Client: My target is the SAV-6107-like HEPN domain-containing protein from Amycolatopsis: MPNMSVSERPEKSLAWNLHVELASRISAVRLGPDEGLLSEALSSLYQVFTEARRALAEHPPERSLTSDSLHQVVFRLLNDGLRPFLAKWHPLLDAHLERRPSRASQFEHERAWDQAGQLRAELAELQVLLRDATERLAELAGAGSLLMAVR

My starting design is a 69-residue minibinder: MNAAANGYPSPEDKAEMEALMKKINELIAEKAAKGGKSEELSKEIKKPWLKLLSLLDNYPNFEVFFPAN

Structure prediction before any mutation:
């Protein structure tokens, strides 16, 4: 009665779990022109970063690392996309938010920021990378994408 | 000004990352040769993997997985 089937394909499960996490977050960080809070978008992206980094640590590679491997797809998203964006914009937005008058709404204070437009433009570019990684993760999981299909 | 100096590993850290990568790939190849299901080898991969990730956290330019261009 030993259970020799404990090991499924951990990389497919990892790919699917990350796909689900990213798909849910893409909707949460989508901003139309002059919509939403930039601070909420940055907070949601930081959560994506920390969850993906934790997942890499918990799931060592099971196949040789190549440009097509799951770990490379995720690591590129982290280091080429999320980390540079967050490292630039978190401190810049925080400095602006520290200057908010106590009676001003956070929404209006963020809209008045002279760098808000640039952040939104760079966020849109990051969204392309996020969507591409999310689709690639579904493919690696051998499954249909939650962004493209209703199940 | 000096933004570029903080993103690159020292020669020692780069050599260590490359050595860890080689060890990880050797363990993966050994696991594949034994049918791909060895829990003992999966556990042996974890330590060098976590050490590699820890080094990579300090150096956002990750050349070990991707060439620089």
């Amino acid at each position: 009665m030993p259970n020799m089937s404990v090991s499924e394909r951990p990389e497919k499960s990892l790919a699917w779990n990350l796909h689900v996490e990213l798909a849910s977050r893409i909707s949460a960080v989508r901003l139309g022109p002059d919509e939403g809070l930039l601070s909420e978008a940055l907070s949601s992206l930081y959560q994506v970063f920390t969850e993906a980094r934790r997942a890499l640590a918990e799931h060592p590679p099971e196949r040789s690392l190549t440009s097509d491997s799951l770990h490379q797809v995720v690591f590129r998203l982290l280091n080429d996309g999320l980390r540079p964006f967050l490292a630039k914009w978190h401190p810049l937005l925080d400095a602006h938010l520290e200057r908010r008058p106590s009676r001003a709404s956070q929404f209006e204070h963020e809209r008045a920021w002279d760098q808000a437009g640039q952040l939104r433009a760079e966020l849109a570019e990051l969204q392309v990378l996020l969507r591409d990684a999310t689709e690639r993760l579904a493919e690696l999981a051998g499954a249909g994408s939650l962004l493209m299909a209703v199940r | 000004m000096n933004a570029a100096a903080n993103g690159y590993p020292s020669p020692e850290d780069k050599a260590e990352m490359e050595a860890l990568m080689k060890k990880i790939n050797e363990l993966i190849a050994e696991k594949a040769a034994k049918g791909g299901k060895s829990e003992e080898l999966s556990k042996e991969i974890k330590k060098p993997w976590l050490k590699l990730l820890s080094l990579l956290d300090n150096y956002p330019n990750f050349e070990v997985f991707f060439p620089a261009n």

How does it sit?

Consultant: All structures and outcomes here are computed, with no experimental check. The binder uses two helices and a trailing loop. On helix 1, I28 rests against target P61, R63 and S64. On helix 2, W49 nestles among target L56, P60, P61 and H71 and hydrogen bonds to that leucine's backbone. Binder K46, L50, L53 and L56 extend the packing, while D57 forms salt bridges with target R53 and R83. In the loop, binder P60 meets target R83, and binder F66 meets target Q72.

Client: Describe the change in predicted affinity resulting from I45F.

Consultant: Predicted affinity falls. Binder I45, on helix 2, only grazes target P60 and P61. With phenylalanine the binder cannot be placed reliably, so poor accommodation of the larger ring is only a guess.

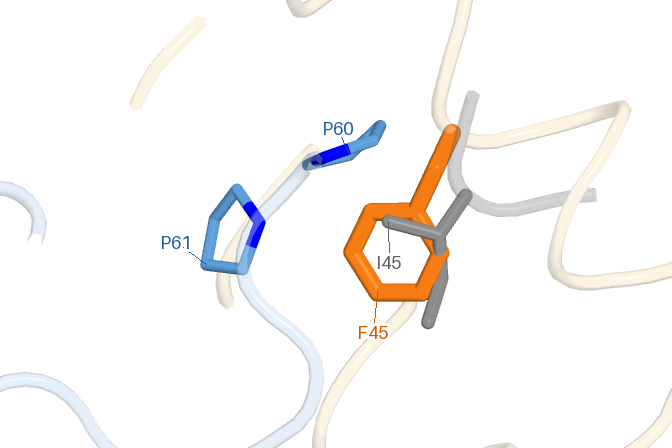
I45F beside target P60 and P61, with the old side chain gray, the new one orange and target residues blue. Throughout, dashed lines are the polar contacts of just the one model drawn; the text follows the consensus of the predictions, so the two can differ.

Client: Should I expect I28W+K37Y+F66D to boost binding?

Consultant: No, expect a decline. W28 keeps the isoleucine's partners, adds target L65 and hydrogen bonds to the backbone of target P61. However, the pose shifts, W49 stops packing against target L56, and D66 only brushes target Q72. Loop position 37 has no stable contact either way. No single change can be blamed.

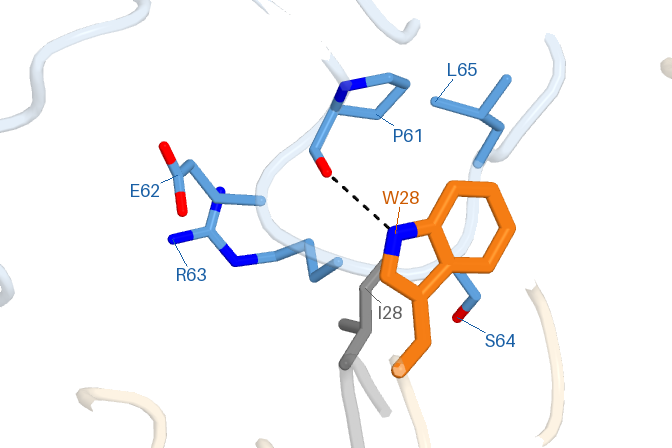
I28W with target P61, E62, R63, S64 and L65.

Client: What does L56N do to the binder's affinity for the target?

Consultant: It raises predicted affinity. On helix 2, asparagine keeps the leucine's contact with target F75 and adds a hydrogen bond to target N79. Binder W49 and L53 now reach F75 too. An amide probably suits this border between an aromatic ring and a polar neighbour. This variant becomes the running best.

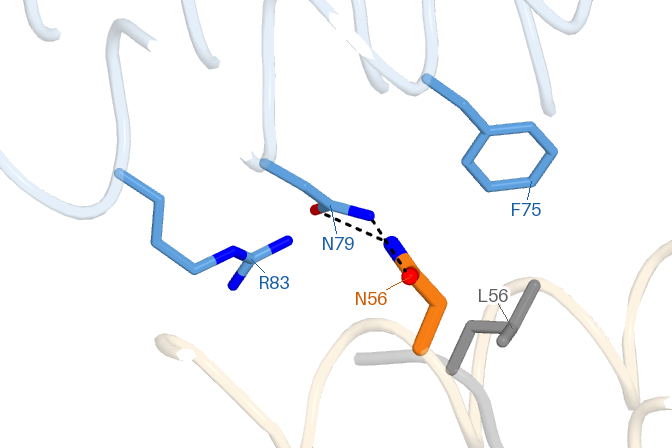
L56N with target F75, N79 and R83.

Client: Relative to the running best, would N25I+P67A be expected to raise or lower binding?

Consultant: Lower it, most likely. On helix 1, N25 lies against target S64 and L65 and hydrogen bonds to the L65 backbone. An isoleucine side chain cannot make that bond and hardly reaches L65. In the loop, A67 loses the proline's faint contact with target L65, T66 and S67. Either loss could account for the predicted drop.

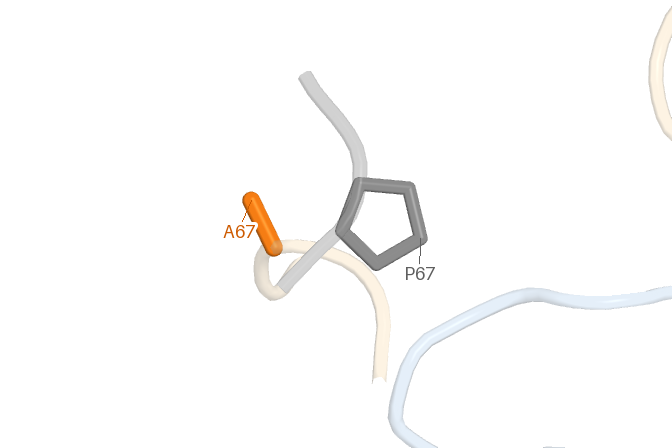
P67A, with the old binder laid onto the new pose and no target residue close enough to draw.

Client: Would the I45V+W49Y+F62L variant outcompete the running best?

Consultant: No, it is predicted to lose. Y49 retains the backbone hydrogen bond and most of the tryptophan's packing, but misses target F75. V45 settles against target P61, and loop residue L62 finds target Y46, F49 and L86. The smaller ring at binder position 49 may cost more than these additions return, though its effect is not isolated.

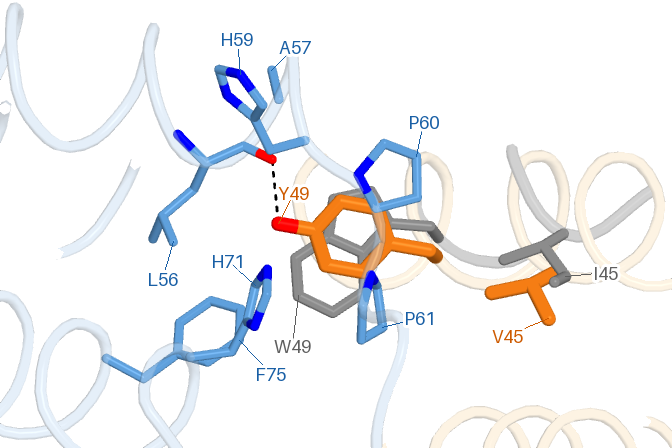
W49Y and I45V with target residues including L56, P60, P61, H71 and F75.

Client: Is binding preserved, improved, or reduced following L53K?

Consultant: Preserved, by prediction. On helix 2, lysine still lies against target R53, L56 and A57, presumably using its long hydrocarbon stem. It loses target F75 and brings positive charge near R53, perhaps offset by a new salt bridge between binder E63 and target R76. The running best keeps L53.

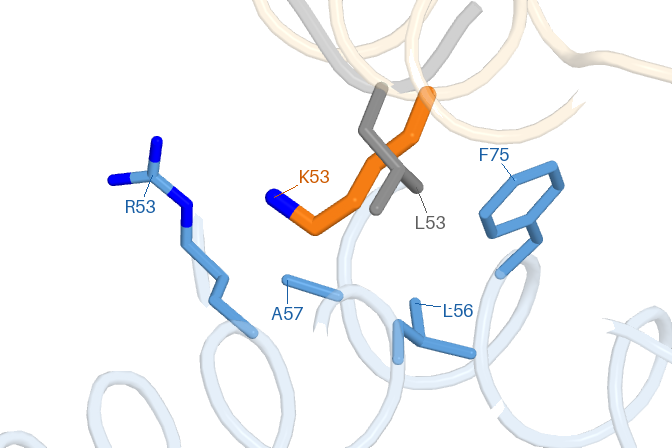
L53K with target R53, L56, A57 and F75.

Client: How does predicted affinity respond to L50E?

Consultant: It holds steady. Glutamate gives up the leucine's contact with target A57, and binder K46 leaves target P60. These helix 2 contacts therefore seem dispensable, but the change brings no advantage and is not kept.

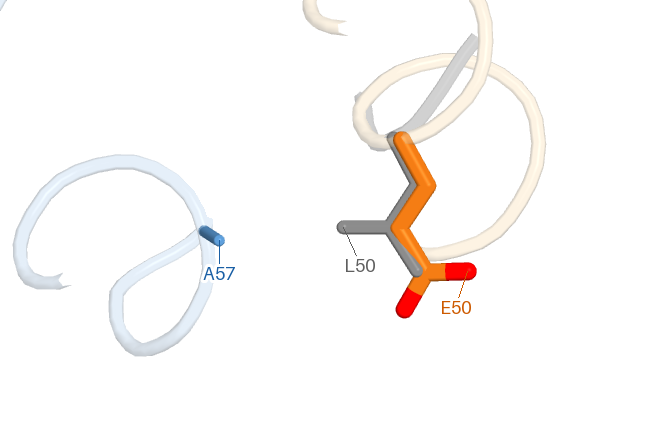
L50E beside target A57.

Client: Should I expect P67S to boost binding?

Consultant: No, a decline is predicted. Where proline only skims the target, serine gains a backbone hydrogen bond with target S67. Yet binder F66 loses target Q72, which binder F65 now contacts. Proline's rigidity may help keep the loop usefully arranged.

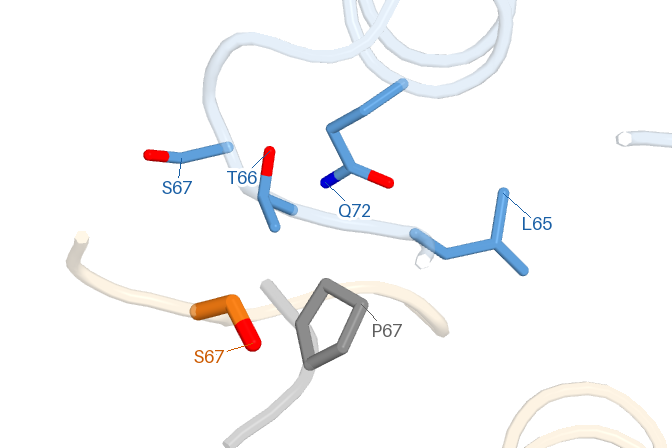
P67S with target L65, T66, S67 and Q72.

Client: What does Y59F+F66D do to affinity?

Consultant: It lowers computed affinity. Loop position 59 has no lasting target contact with either ring. Aspartate at 66 loses the phenylalanine's packing against target Q72, and binder I28 slips off target S64. The missing F66 ring is a plausible cause, although the Y59 hydroxyl could matter within the binder.

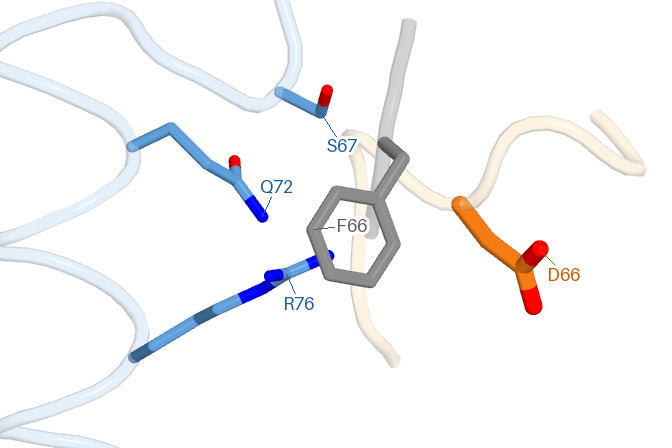
F66D with target S67, Q72 and R76.

Client: Would E39D+N56L be expected to raise or lower binding?

Consultant: It would be expected to lower it. Position 39 on helix 2 stays out of the interface. Restoring leucine at 56 removes the hydrogen bond to target N79, and binder W49 and L53 lose target F75. This mirrors L56N alone, which points to position 56.

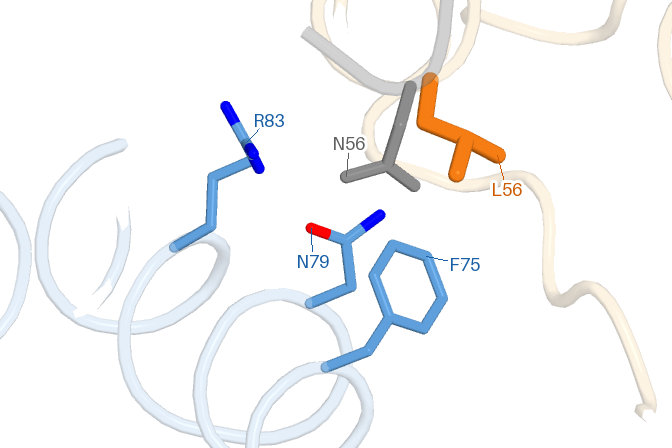
N56L with target F75, N79 and R83.

Client: Would L50V+V64R outcompete the running best?

Consultant: No, it is predicted to lose by a wide margin. V50 loses target A57, and loop residue R64 loses the valine's light touch on target Q72. The binder repositions, bringing M21 onto target Q72 and F75 while W49 and L53 leave F75. That disturbed packing may contribute to the fall, but it cannot be assigned to either change.

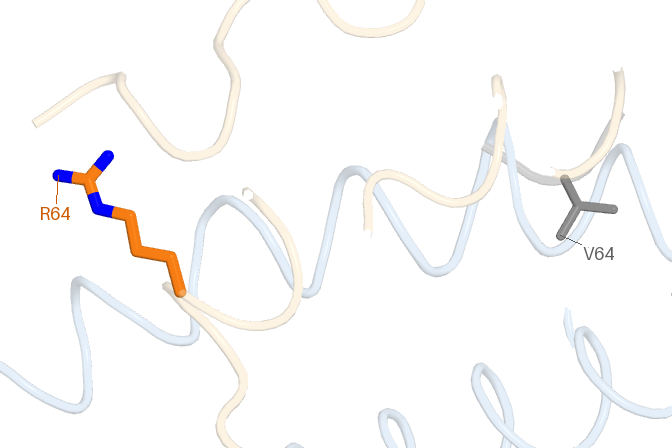
V64R, with the old binder laid onto the new pose and no target residue near enough to show.

Client: Is binding preserved, improved, or reduced following I28E+L53D+F65M?

Consultant: Greatly reduced, by prediction. No reliable pose emerges, so the new contacts are unknown. In the running best, I28 sits against the target loop around P61, L53 covers target R53, L56, A57 and F75, and F65 grazes target Q72. Putting carboxylates at two packing positions is plausibly costly, since they prefer to stay hydrated.

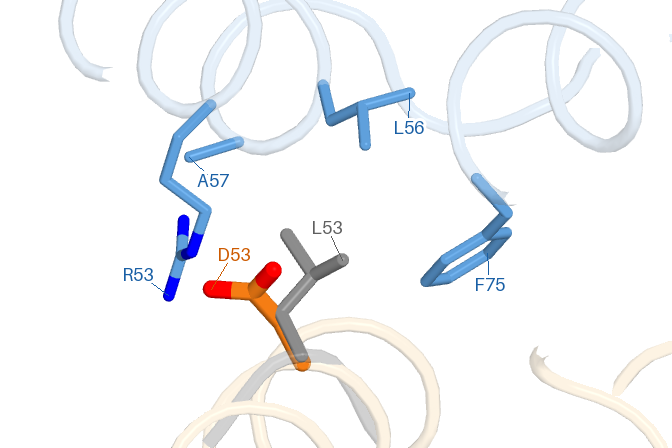
L53D, laid onto the earlier design's pose, with target R53, L56, A57 and F75.

Client: Describe what V64K does to predicted affinity.

Consultant: It holds steady. Lysine loses the slight contact with target Q72, and the pose shifts. Binder W49 and N56 leave target F75, while binder M21 reaches target Q72 and F75, and binder M17 reaches target N79. These trades may balance. A similar shift accompanies the large fall with L50V+V64R, so repositioning alone does not explain that result. V64 stays.

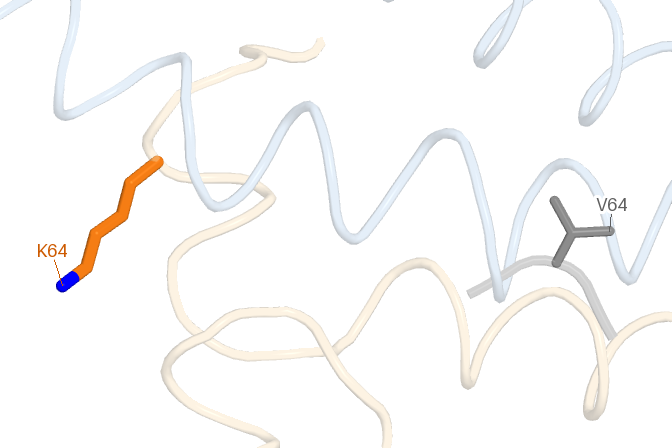
V64K, with the old binder laid onto the new pose and no target residue within drawing range.

Client: Should I expect N25E+L53Y+F66R to boost binding?

Consultant: No, expect a steep decline. The modelled placement is too uncertain to give new contacts. All three original residues engage the target: N25 bonds to the backbone of target L65, L53 covers the patch between target R53 and F75, and F66 rests on target Q72. Tyrosine may be too bulky at 53, or the new charges may suit their sites poorly, but these effects cannot be separated.

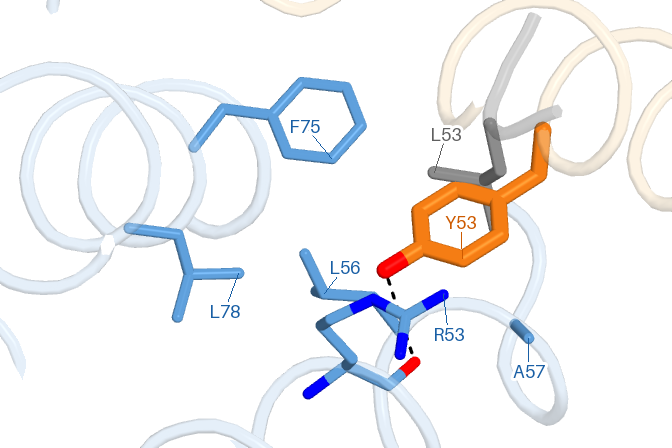
L53Y with target R53, L56, A57, F75 and L78.

Client: What does F65E do to the binder's affinity?

Consultant: It raises predicted affinity. Both side chains only brush target Q72, so the contacts do not explain it. Glutamate may simply suit a lightly engaged loop position better than a hydrophobic ring does. F65E joins L56N in the running best.

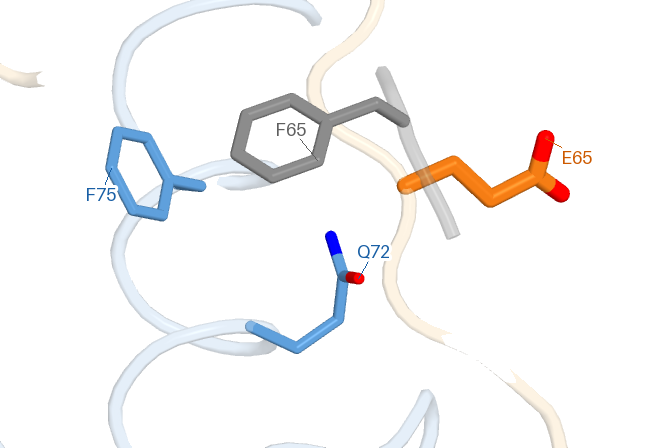
F65E with target Q72 and F75.

Client: Relative to the running best, would M21V+V64L raise or lower binding?

Consultant: Raise it, according to the prediction. On helix 1, M21 has no stable target contact, whereas valine lies against target L65, as binder I24 and W49 now do too. In the loop, L64 keeps the valine's backbone hydrogen bond to target Q72 and its contact with target F75. Binder N56 loses a backbone hydrogen bond to target R83, but fuller hydrophobic cover around target L65 may outweigh that. Both changes are carried forward, with neither one's share isolated.

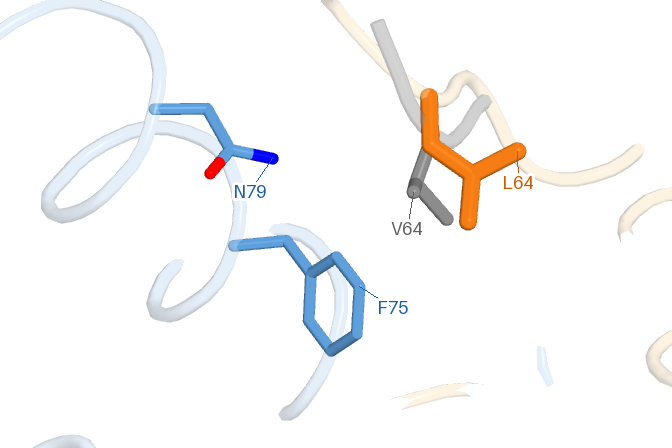
V64L with target F75 and N79.

Client: Would the S54D+P60S+E63K variant outcompete the running best?

Consultant: Yes, it is predicted to. On helix 2, S54 hardly reaches target R53, while aspartate forms a salt bridge with it. In the loop, K63 keeps the contact with target D80 without the glutamate's like charge. S60 gives up the proline's packing against target R83 and only skims that region, and binder L52 gains target F75. Better charge matching is a plausible explanation, though the changes come as a set. All three enter the running best.

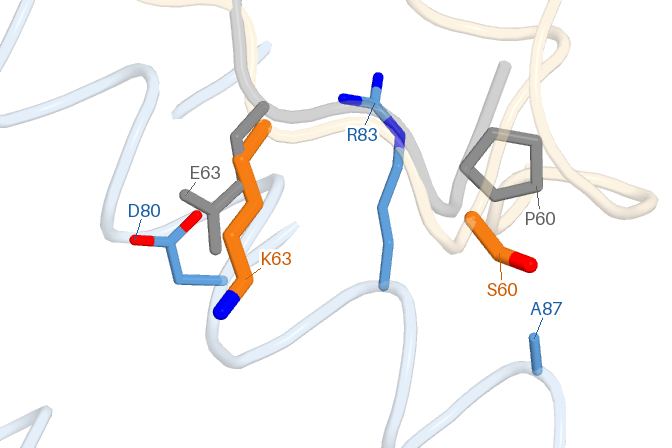
P60S and E63K with target D80, R83 and A87.

Client: Is binding preserved, improved, or reduced following K46Q+F66P?

Consultant: Sharply reduced, by prediction. Q46 rests against target P60 just as lysine does. In the running best, however, F66 spreads across target L65, T66, H71, Q72 and F75, and its backbone hydrogen bonds to Q72. Proline, with no aromatic ring or backbone NH, only grazes T66. Binder N25, L52 and K63 also lose packing, although binder S60 and F62 gain contacts. F66P looks the likelier cause, but it is not tested alone.

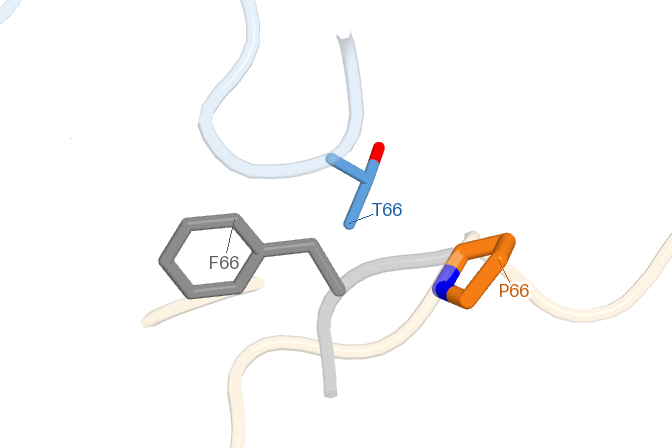
F66P beside target T66, with the old binder laid onto the new pose.

Client: Which design comes out best overall?

Consultant: The one carrying M21V+S54D+L56N+P60S+E63K+V64L+F65E: MNAAANGYPSPEDKAEMEALVKKINELIAEKAAKGGKSEELSKEIKKPWLKLLDLNDNYSNFKLEFPAN

It is predicted to bind far better than the starting design, and its interface is modelled with confidence.

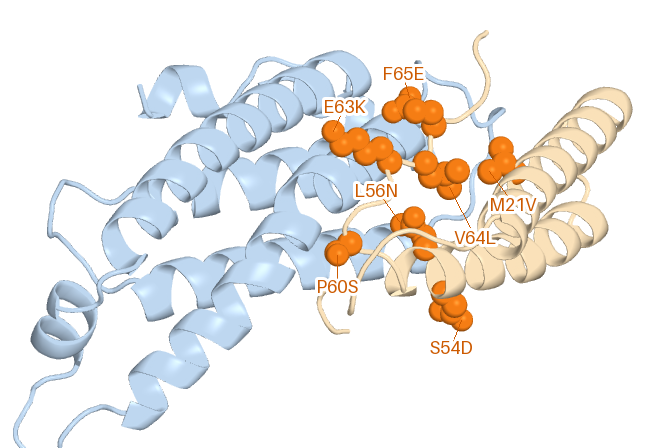
The whole final complex, with the target pale blue, the binder pale orange and side chains that differ from the start as orange spheres.

Client: What does this target want from a binder?

Consultant: The predictions favor a hydrophobic centre with matched polar edges. On helix 2, a large aromatic at 49 spans target L56, P60, P61, L65, H71 and F75 and bonds to the target backbone, supported by leucines at 52 and 53. On helix 1, aliphatic V21, I24 and I28 cover the target loop from P61 to L65, while N25 supplies a hydrogen bond. Asparagine at binder position 56 has particularly clear support, touching target F75 while bonding to target N79.

Around that centre, the predictions favor aspartates at 54 and 57 facing target R53, with D57 also reaching target R83. In the final design, binder E65 pairs with target R76, though it also lies near the like charge of target D80, where binder K63 rests. The loop adds hydrophobic L64 and F66 against target F75, both with backbone bonds to target Q72, followed by proline at 67.

The predictions argue against replacing F66 or P67, since every variant that does so fares worse, and against phenylalanine at 45 or leucine at 56. Replacing N25, I28 or W49, or putting aspartate or tyrosine at 53, also looks risky, though that evidence comes only from combined changes.